How can one antibody fit a surface that mixes oily side chains with charges of both signs? The target, an acyl carrier protein from an unclassified Pseudomonas, offers a loop bearing arginines beside helices with hydrophobic and acidic residues. Burying the oily parts pays, but burying a charge is costly unless it finds a partner.

Target sequence: MDYFKSTRRNITPNSRLVEDLYIDSMSLVELVMALNESFAIELPEDEVAQWKTVRDICTSIVSCPHTMS

Starting antibody Fv: VH: EVQLVQSGAEVKKPGESLRISCKGSGYTFTSYDIEWVRQMPGKGLEWMGDIDPDDSDTTYSPSFQGHVTISADKSISTAYLQWSSLKASDTAMYYCARFGRGSHWTFEYWGQGTLVTVSS VL: DIVMTQTPLSLPVTPGEPASISCKSSQSPEENLILFLFLTWYLQKPGQSPQLLIYWASRRASGVPDRFSGSGSGTDFTLKISRVEAEDVGVYYCQNLALVPPTFGQGTKLEIK

The two are predicted to dock like this:
Amino acid sequence: MDYFKSTRRNITPNSRLVEDLYIDSMSLVELVMALNESFAIELPEDEVAQWKTVRDICTSIVSCPHTMS
Amino acid sequence: EVQLVQSGAEVKKPGESLRISCKGSGYTFTSYDIEWVRQMPGKGLEWMGDIDPDDSDTTYSPSFQGHVTISADKSISTAYLQWSSLKASDTAMYYCARFGRGSHWTFEYWGQGTLVTVSS
Amino acid sequence: DIVMTQTPLSLPVTPGEPASISCKSSQSPEENLILFLFLTWYLQKPGQSPQLLIYWASRRASGVPDRFSGSGSGTDFTLKISRVEAEDVGVYYCQNLALVPPTFGQGTKLEIK
Repeated sequence: MDYFKSTRRNITPNSRLVEDLYIDSMSLVELVMALNESFAIELPEDEVAQWKTVRDICTSIVSCPHTMS
Repeated sequence: EVQLVQSGAEVKKPGESLRISCKGSGYTFTSYDIEWVRQMPGKGLEWMGDIDPDDSDTTYSPSFQGHVTISADKSISTAYLQWSSLKASDTAMYYCARFGRGSHWTFEYWGQGTLVTVSS
Repeated sequence: DIVMTQTPLSLPVTPGEPASISCKSSQSPEENLILFLFLTWYLQKPGQSPQLLIYWASRRASGVPDRFSGSGSGTDFTLKISRVEAEDVGVYYCQNLALVPPTFGQGTKLEIK
């Protein structure tokens, strides 16, 4: 099975936001808004600035208090 | 303006070969994947496969693997869908769409469709 | 393969009334909390190509009226139209774009009764 074919379309915890998903600055802002709405949280800007992979996003969501609002 | 323009309608007989095209304009063709979608008469949308036109990396739906060939010529910003031997069951509308990796991860722009009719 | 199941398949609506379309995924994204966000909705008006309506489960595409809204998480997603208009007639499709193959739902035909 060709590794590049599998990772090109599949989103996994190891998928890199810039290199694999090609998320630009505007798309990142929209993604954060969507996540905040879906999980009823407010993701810290300094954590978002450090994100490199999908796993980083998931870690931030899990560690973010639901009652933060 | 981003546009995907597909080749014209085709009327074919079973056993004939066919190649239809999808030409992208208004964007950097090699930066986005091209998706192919079949819609049989009166039926829903079926994903057939896609191609990264930069390196011609292709992925096929299991339902279409071995039945069609997806290719691209990046020098003319064009993707292709082709059959070596058409069947009557290939009668359908065929769409190309641009996949927005680096945008919203969606089929954001669609071609106008190519109607392929295969009848004896 | 992921199966996307839409209900209802046919949706007759009186103009001005709300409409709701369900899309369910056969696969749970339990290891990746954000996979559900790549749930997309399209509208195919009669005689036209599909057009993007909702991306990331809830975000409206450019030019889409605010009477359209999307919601859901996990395996269950909903598209709502707060007040159906004649121009909303067509077939609505959901699609999961997080995995390959990025399958479509069967479609929901919305019609004016």

All structures here are generated by a model, and their effects on binding are predicted, not measured. Numbering runs sequentially along each chain. Antibody residues are marked VH or VL, and unmarked residues belong to the target.

At the start, acidic VH residues form salt bridges with Arg8 and Arg9, while CDR-H3 reaches Leu21, Tyr22 and Glu30. CDR-L1 lies against Ile11, Phe39, Val54 and Cys58, and CDR-L2 meets the helix carrying Glu30. This design is the current lead until a variant scores above it.

## Trial 1: VH G102S

Q: What happens when VH G102S gives a CDR-H3 glycine a small side chain?

A: The variant scores below the current lead and is dropped. The glycine makes a backbone hydrogen bond with Leu21, whereas the serine holds no lasting contact and the pose shifts. The loop may need glycine's flexibility or small size to approach so closely.

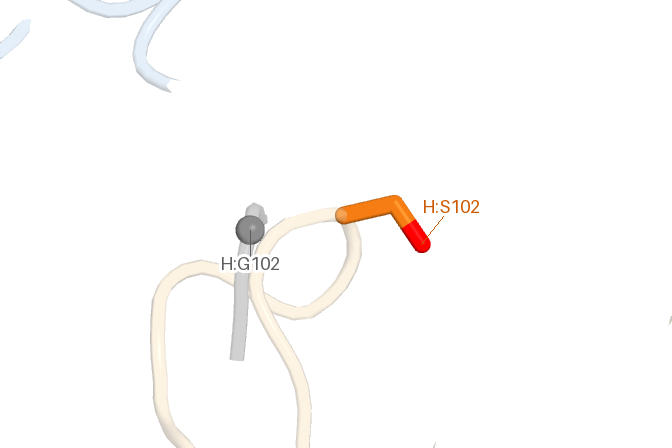
VH G102S with the old binder laid onto the new pose, old side chain gray and new orange; target residues, blue in other close-ups, are too distant to draw. These views use one predicted model apiece and draw its polar contacts as dashes; some don't hold up in repeat predictions, and the text doesn't count them.

## Trial 2: VL W56E and P102E

Q: How do two glutamates fare, VL W56E in CDR-L2 and VL P102E in CDR-L3?

A: The pair is computed to be strongly unfavorable. VL Trp56 normally rests against Glu30 and Leu31, and VL Pro102 grazes Arg9. The variant cannot be placed reliably, so its contacts are unknown. Swapping an aromatic ring for a negative charge near Glu30 is a plausible cause, but either mutation could be responsible.

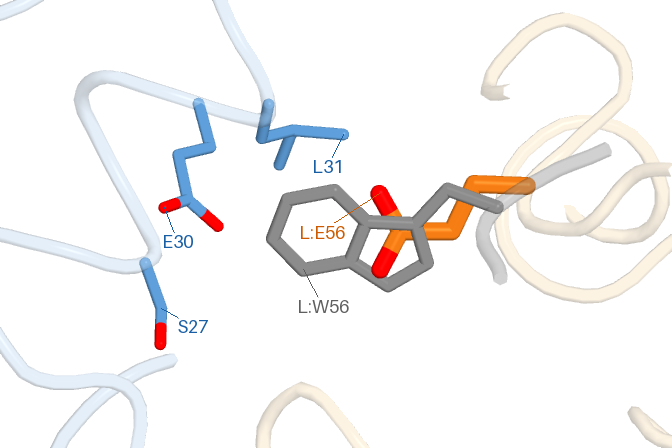
VL W56E with target Ser27, Glu30 and Leu31.

## Trial 3: VH F107M and VL F36V

Q: What follows from replacing two aromatic rings, through VH F107M in CDR-H3 and VL F36V in CDR-L1?

A: The variant scores level with the current lead, which stays. VH Met107 gives up a faint contact with Arg9, and VL Val36 keeps Phe39 but loses Ser38. The pose shifts, and new contacts, including VL Leu33 against Phe39, may compensate.

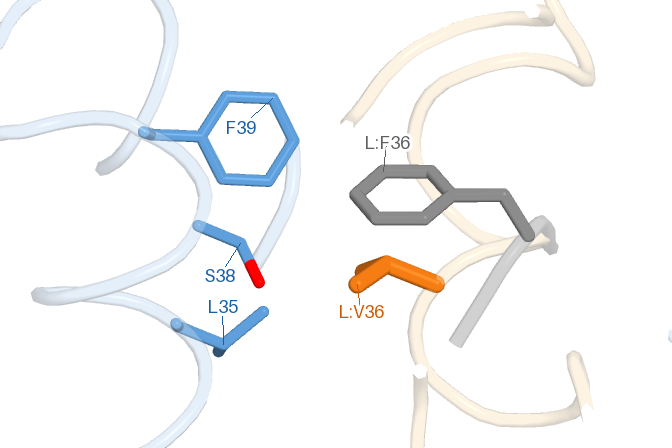
VL F36V with target Leu35, Ser38 and Phe39.

## Trial 4: VH D50E

Q: What does VH D50E, which lengthens a CDR-H2 acid by one carbon, do?

A: It is computed to be roughly neutral and is not kept. Aspartate pairs with Arg8 and Arg9, glutamate only with Arg8. In the shifted pose, VH Gly102 loses its bond to Leu21, while VH Ser31 and VH Arg101 meet Phe4. The gains and losses seem to cancel.

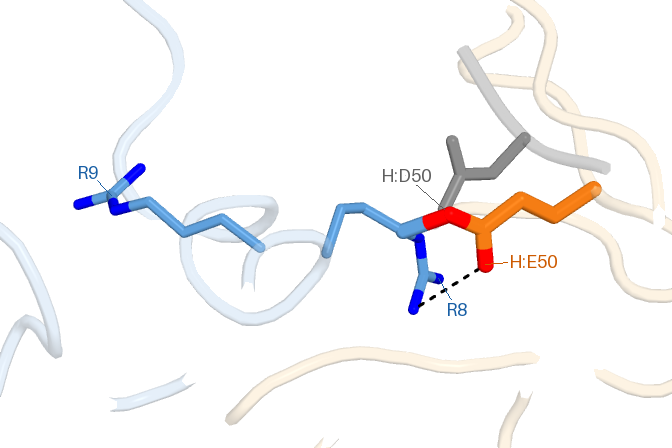
VH D50E with target Arg8 and Arg9.

## Trial 5: VL L33V and A98G

Q: Suppose we trim two side chains, with VL L33V in CDR-L1 and VL A98G in CDR-L3?

A: The modelled interface neither improves nor deteriorates, so the current lead stands. VL Val33 keeps leucine's contact with Cys58 and adds Ile61, suiting this hydrophobic patch. That may offset the backbone hydrogen bonds lost from VL position 98 to Ile11 and from VL Val100 to Asn10.

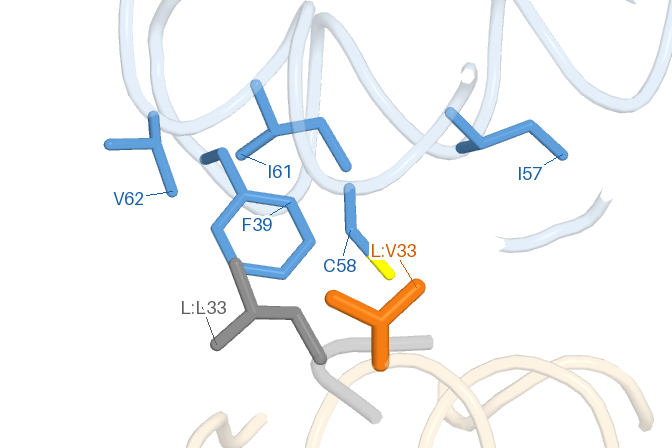
VL L33V with target Phe39, Ile57, Cys58, Ile61 and Val62.

## Trial 6: VH T58D and VL Y55S

Q: What about VH T58D in CDR-H2 with VL Y55S in the framework?

A: Little change is expected, and neither is retained. VH position 58 loses a marginal contact with Arg8, and the short VL Ser55 lacks tyrosine's hydrogen bond to Glu30. Extra CDR-L1 packing and a new bond from VL Ser58 to Ser38 may make up the difference.

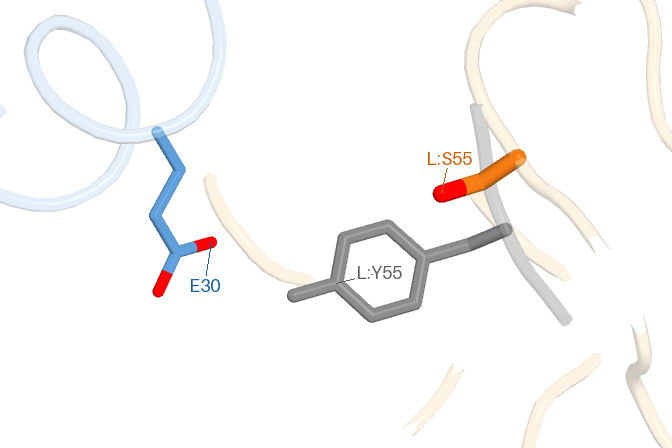
VL Y55S with target Glu30.

## Trial 7: VH S103E

Q: How does a negative charge in CDR-H3, VH S103E, affect the design?

A: It scores about the same and is set aside. Serine only brushes Tyr22 and Ser27, and glutamate finds no stable partner, so its charge may simply stay in water. VL Val100 loses its bond to Asn10 without evident cost.

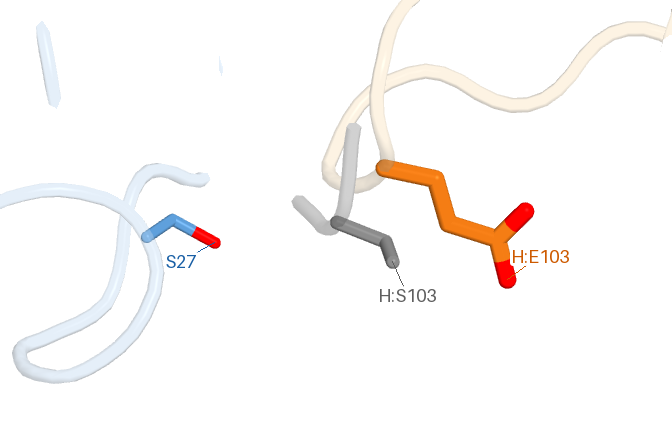
VH S103E with target Ser27.

## Trial 8: VH T106S and VL F36Y

Q: What comes of removing a methyl with VH T106S in CDR-H3 and adding a hydroxyl with VL F36Y in CDR-L1?

A: The modelled interface improves, and both mutations enter the current lead. VL Tyr36 preserves the ring's packing against Ser38 and Phe39 and adds a hydrogen bond to Ser38. Neither residue at VH position 106 holds a contact. The pose also shifts: VH Glu35 pairs with Arg8, bonds form to Ser6, and VH His104 releases Glu30. Tyrosine offers the more direct explanation, but its contribution is not isolated.

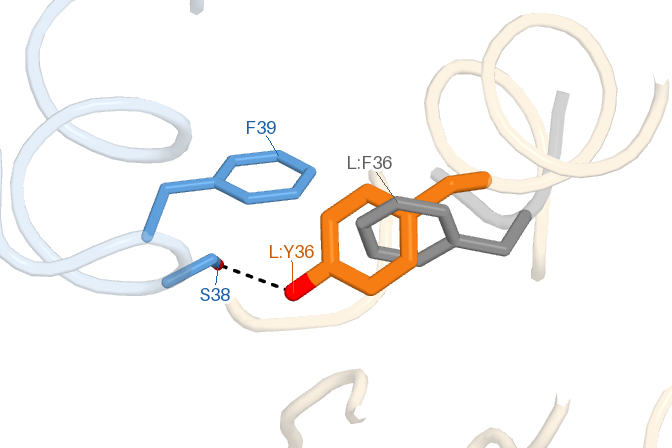
VL F36Y with target Ser38 and Phe39.

## Trial 9: VL N32R

Q: What should we expect from a positive charge in CDR-L1, VL N32R?

A: It scores above the current lead and is carried forward. Neither asparagine nor arginine makes a lasting target contact, so the effect appears indirect. VH His104 regains Glu30, VL Glu31 meets Cys58 and VL Trp56 meets Ala34, while the bonds to Ser6 disappear. The contacts do not reveal how arginine brings this about.

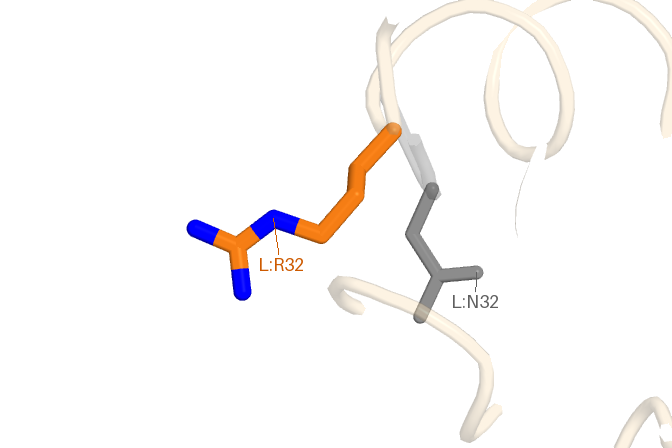
VL N32R, with no target residue near enough to draw.

## Trial 10: VH F99N

Q: What if VH F99N exchanges a CDR-H3 ring for a small amide?

A: The modelled interface deteriorates sharply. Both side chains only skim Arg8, yet hydrogen bonds vanish elsewhere: VH Thr59 to Arg8, VH Gly102 to Ser27 and VH His104 to Glu30. The phenylalanine probably supports the shape of the binding loops, and it stays.

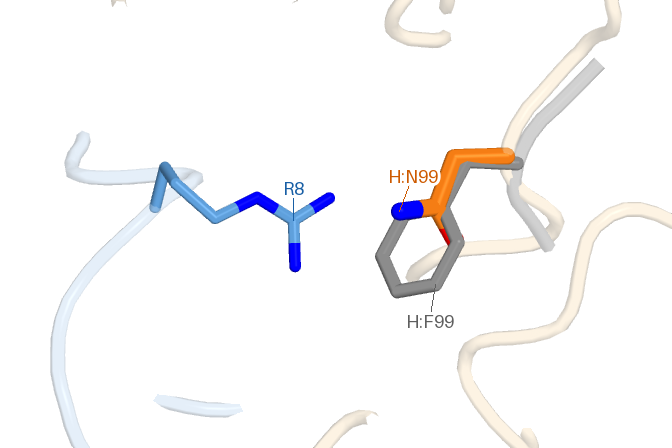
VH F99N with target Arg8.

## Trial 11: VH S103I

Q: How does a branched hydrophobic residue, VH S103I, fare in CDR-H3?

A: It is expected to hurt considerably and is rejected. Isoleucine presses against Ser27, which serine only grazes, and VH Trp105 trades Ile11 for Ile23. Since glutamate is tolerated here in an earlier design, size alone is an unlikely cause. Branching, or an oily group in polar surroundings, may disturb the loop.

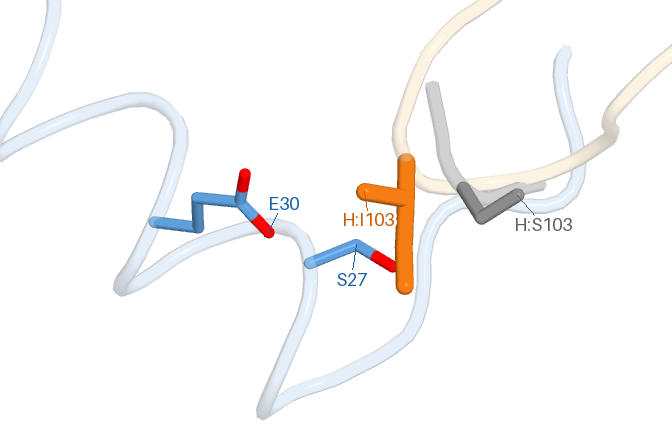
VH S103I with target Ser27 and Glu30.

## Trial 12: VL I34T

Q: What is the effect of VL I34T, a smaller and more polar residue in CDR-L1?

A: The variant scores far below the current lead. Isoleucine nestles among Ile11, Thr12, Pro13 and Val54, whereas threonine keeps only Ile11. This largely nonpolar recess between loop and helix seems to need the fuller hydrocarbon side chain.

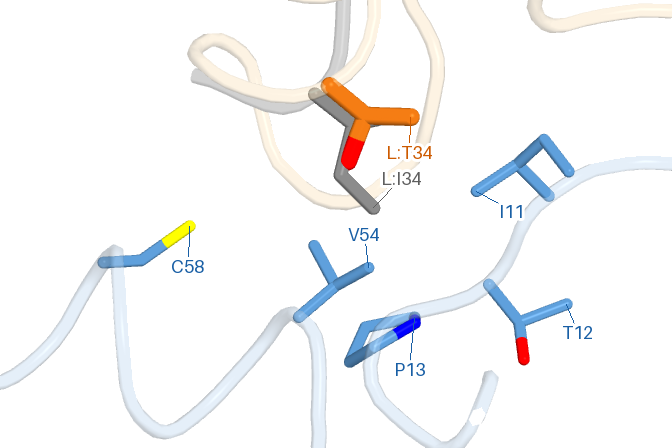
VL I34T with target Ile11, Thr12, Pro13, Val54 and Cys58.

## Trial 13: VL L33M and S58Y

Q: Where do VL L33M in CDR-L1 and VL S58Y in CDR-L2 take the design?

A: Together they are computed to be highly unfavorable. Methionine retains leucine's contacts with Phe39, Cys58 and Ile61. Tyrosine replaces serine's hydrogen bond to Ser38 with packing, while VL Trp56 loses Ala34 and VL Arg59 loses its salt bridge to Glu30. The bulky ring may displace CDR-L2, although methionine cannot be cleared of blame.

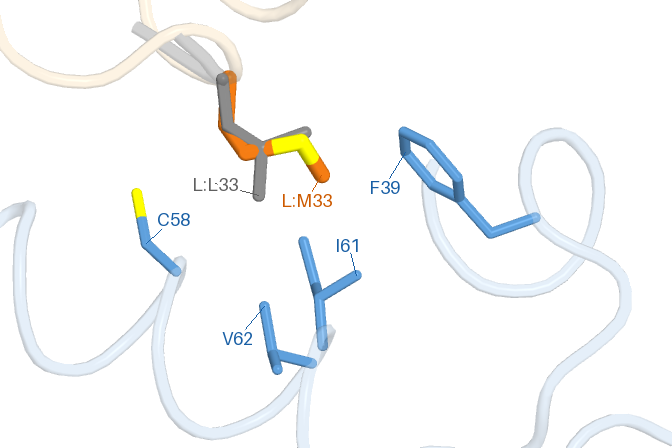
VL L33M with target Phe39, Cys58, Ile61 and Val62.

## Trial 14: VH D50S and R101H

Q: What happens on replacing two charged residues, through VH D50S in CDR-H2 and VH R101H in CDR-H3?

A: The modelled interface deteriorates greatly. Histidine still lies against Tyr22, as arginine does, but serine cannot keep the salt bridge to Arg8. That target arginine also loses its links to VH Glu35, VH Trp47 and VH Thr59, pairing instead with VH Asp33 and VH Asp57. Given the neutral result of VH D50E, the lost negative charge is the likelier cause, though it is not tested alone.

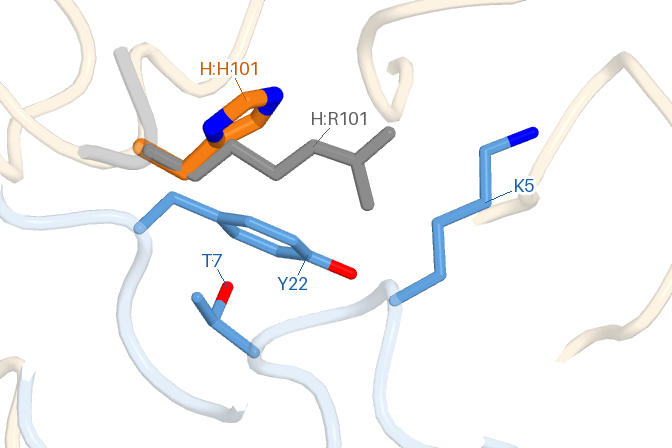
VH R101H with target Lys5, Thr7 and Tyr22.

## Trial 15: VH S103H and H104S

Q: What if two CDR-H3 neighbors swap places, through VH S103H and VH H104S?

A: The swap is computed to be favorable and joins the current lead. VH His103 takes over the hydrogen bond to Glu30 from VH position 104, where serine makes no lasting contact. Histidine may reach the acid at a better angle from here, donating a bond that neither glutamate nor isoleucine would offer. The credit belongs to the pair.

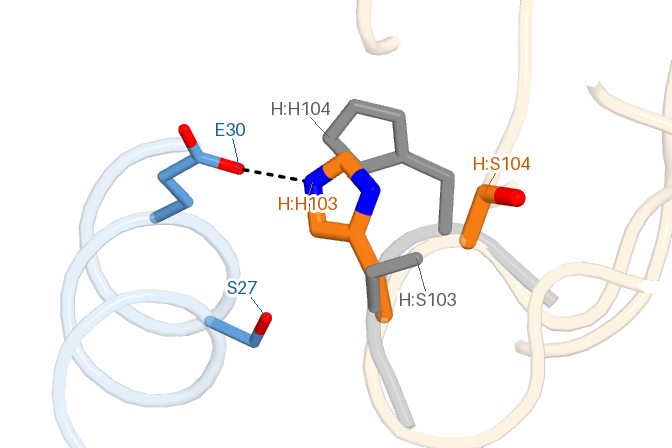
VH S103H and VH H104S with target Ser27 and Glu30.

## Trial 16: VH D57A and VL E31F

Q: How does the design respond when two acids turn nonpolar, with VH D57A in CDR-H2 and VL E31F in CDR-L1?

A: The mutations are expected to hurt and are discarded. VH Asp57 hydrogen-bonds to the backbone of Thr7, whereas alanine merely rests against Lys5. VL Glu31 touches Cys58, but phenylalanine finds no stable partner. The added hydrophobicity apparently fails to repay the lost contacts.

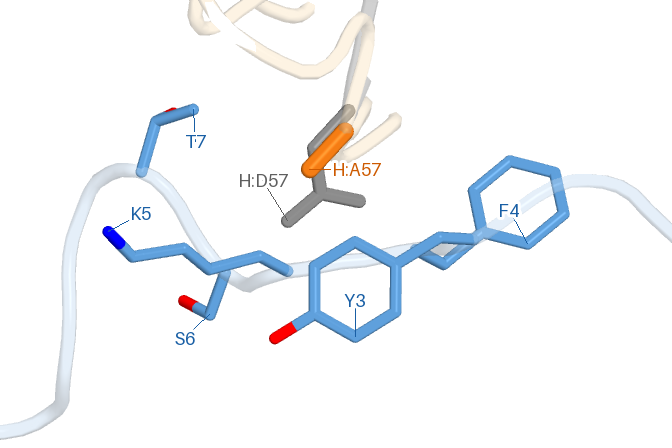
VH D57A with target Tyr3, Phe4, Lys5, Ser6 and Thr7.

## Trial 17: VL L33K and L37Q

Q: How does it respond when two CDR-L1 leucines turn polar, with VL L33K and VL L37Q?

A: It scores far below the current lead. Lysine abandons leucine's contacts with Phe39, Cys58 and Ile61, while glutamine stays against Leu35. The pose shifts, and VH Glu35 switches from Arg8 to Arg9. A charge probably suits the hydrophobic patch poorly, though glutamine may share the cost.

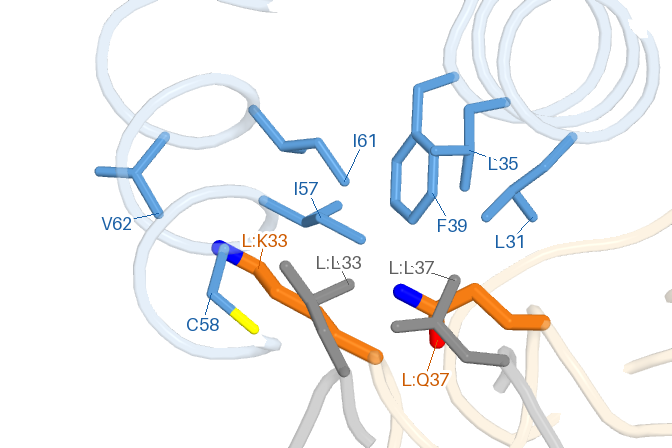
VL L37Q and VL L33K with target residues including Leu35, Phe39, Cys58 and Ile61.

## What the target wants

The best design overall comes from trial 15 and carries VH S103H, H104S and T106S with VL N32R and F36Y. It scores far above the start, and its interface is predicted with confidence.

Final sequence: VH: EVQLVQSGAEVKKPGESLRISCKGSGYTFTSYDIEWVRQMPGKGLEWMGDIDPDDSDTTYSPSFQGHVTISADKSISTAYLQWSSLKASDTAMYYCARFGRGHSWSFEYWGQGTLVTVSS VL: DIVMTQTPLSLPVTPGEPASISCKSSQSPEERLILYLFLTWYLQKPGQSPQLLIYWASRRASGVPDRFSGSGSGTDFTLKISRVEAEDVGVYYCQNLALVPPTFGQGTKLEIK

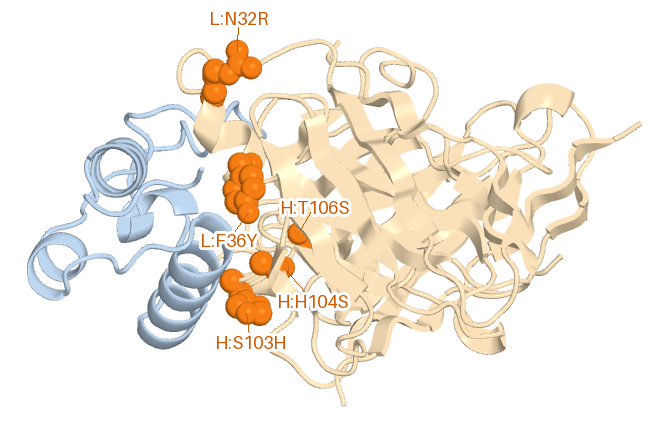
The whole final complex, target pale blue and binder pale orange, with side chains that differ from the start as orange spheres.

Around Arg8, the predictions favor acids at VH positions 35 and 50, flanked by aromatic VH Trp47 and VH Phe99, with VH Asp57 and VH Thr59 bonding to the target backbone nearby. In CDR-H3 they favor glycine at VH position 102 beside Leu21, and histidine at VH position 103 facing Glu30, followed by serine.

On the hydrophobic face, they favor VL Leu33 against Phe39, Cys58 and Ile61, and VL Ile34 between the target's loop and Val54. Aromatic VL Tyr36 and VL Trp56 lie along the helix, with the tyrosine hydroxyl reaching Ser38. VL Arg32 is expected to help without a lasting contact of its own.

The single mutations argue against a small polar residue at VL position 34 or VH position 99, serine at VH position 102, and isoleucine at VH position 103. The paired mutations warn, less specifically, against charge at VL positions 33 and 56, bulk at VL position 58, and removing the acids at VH positions 50 and 57.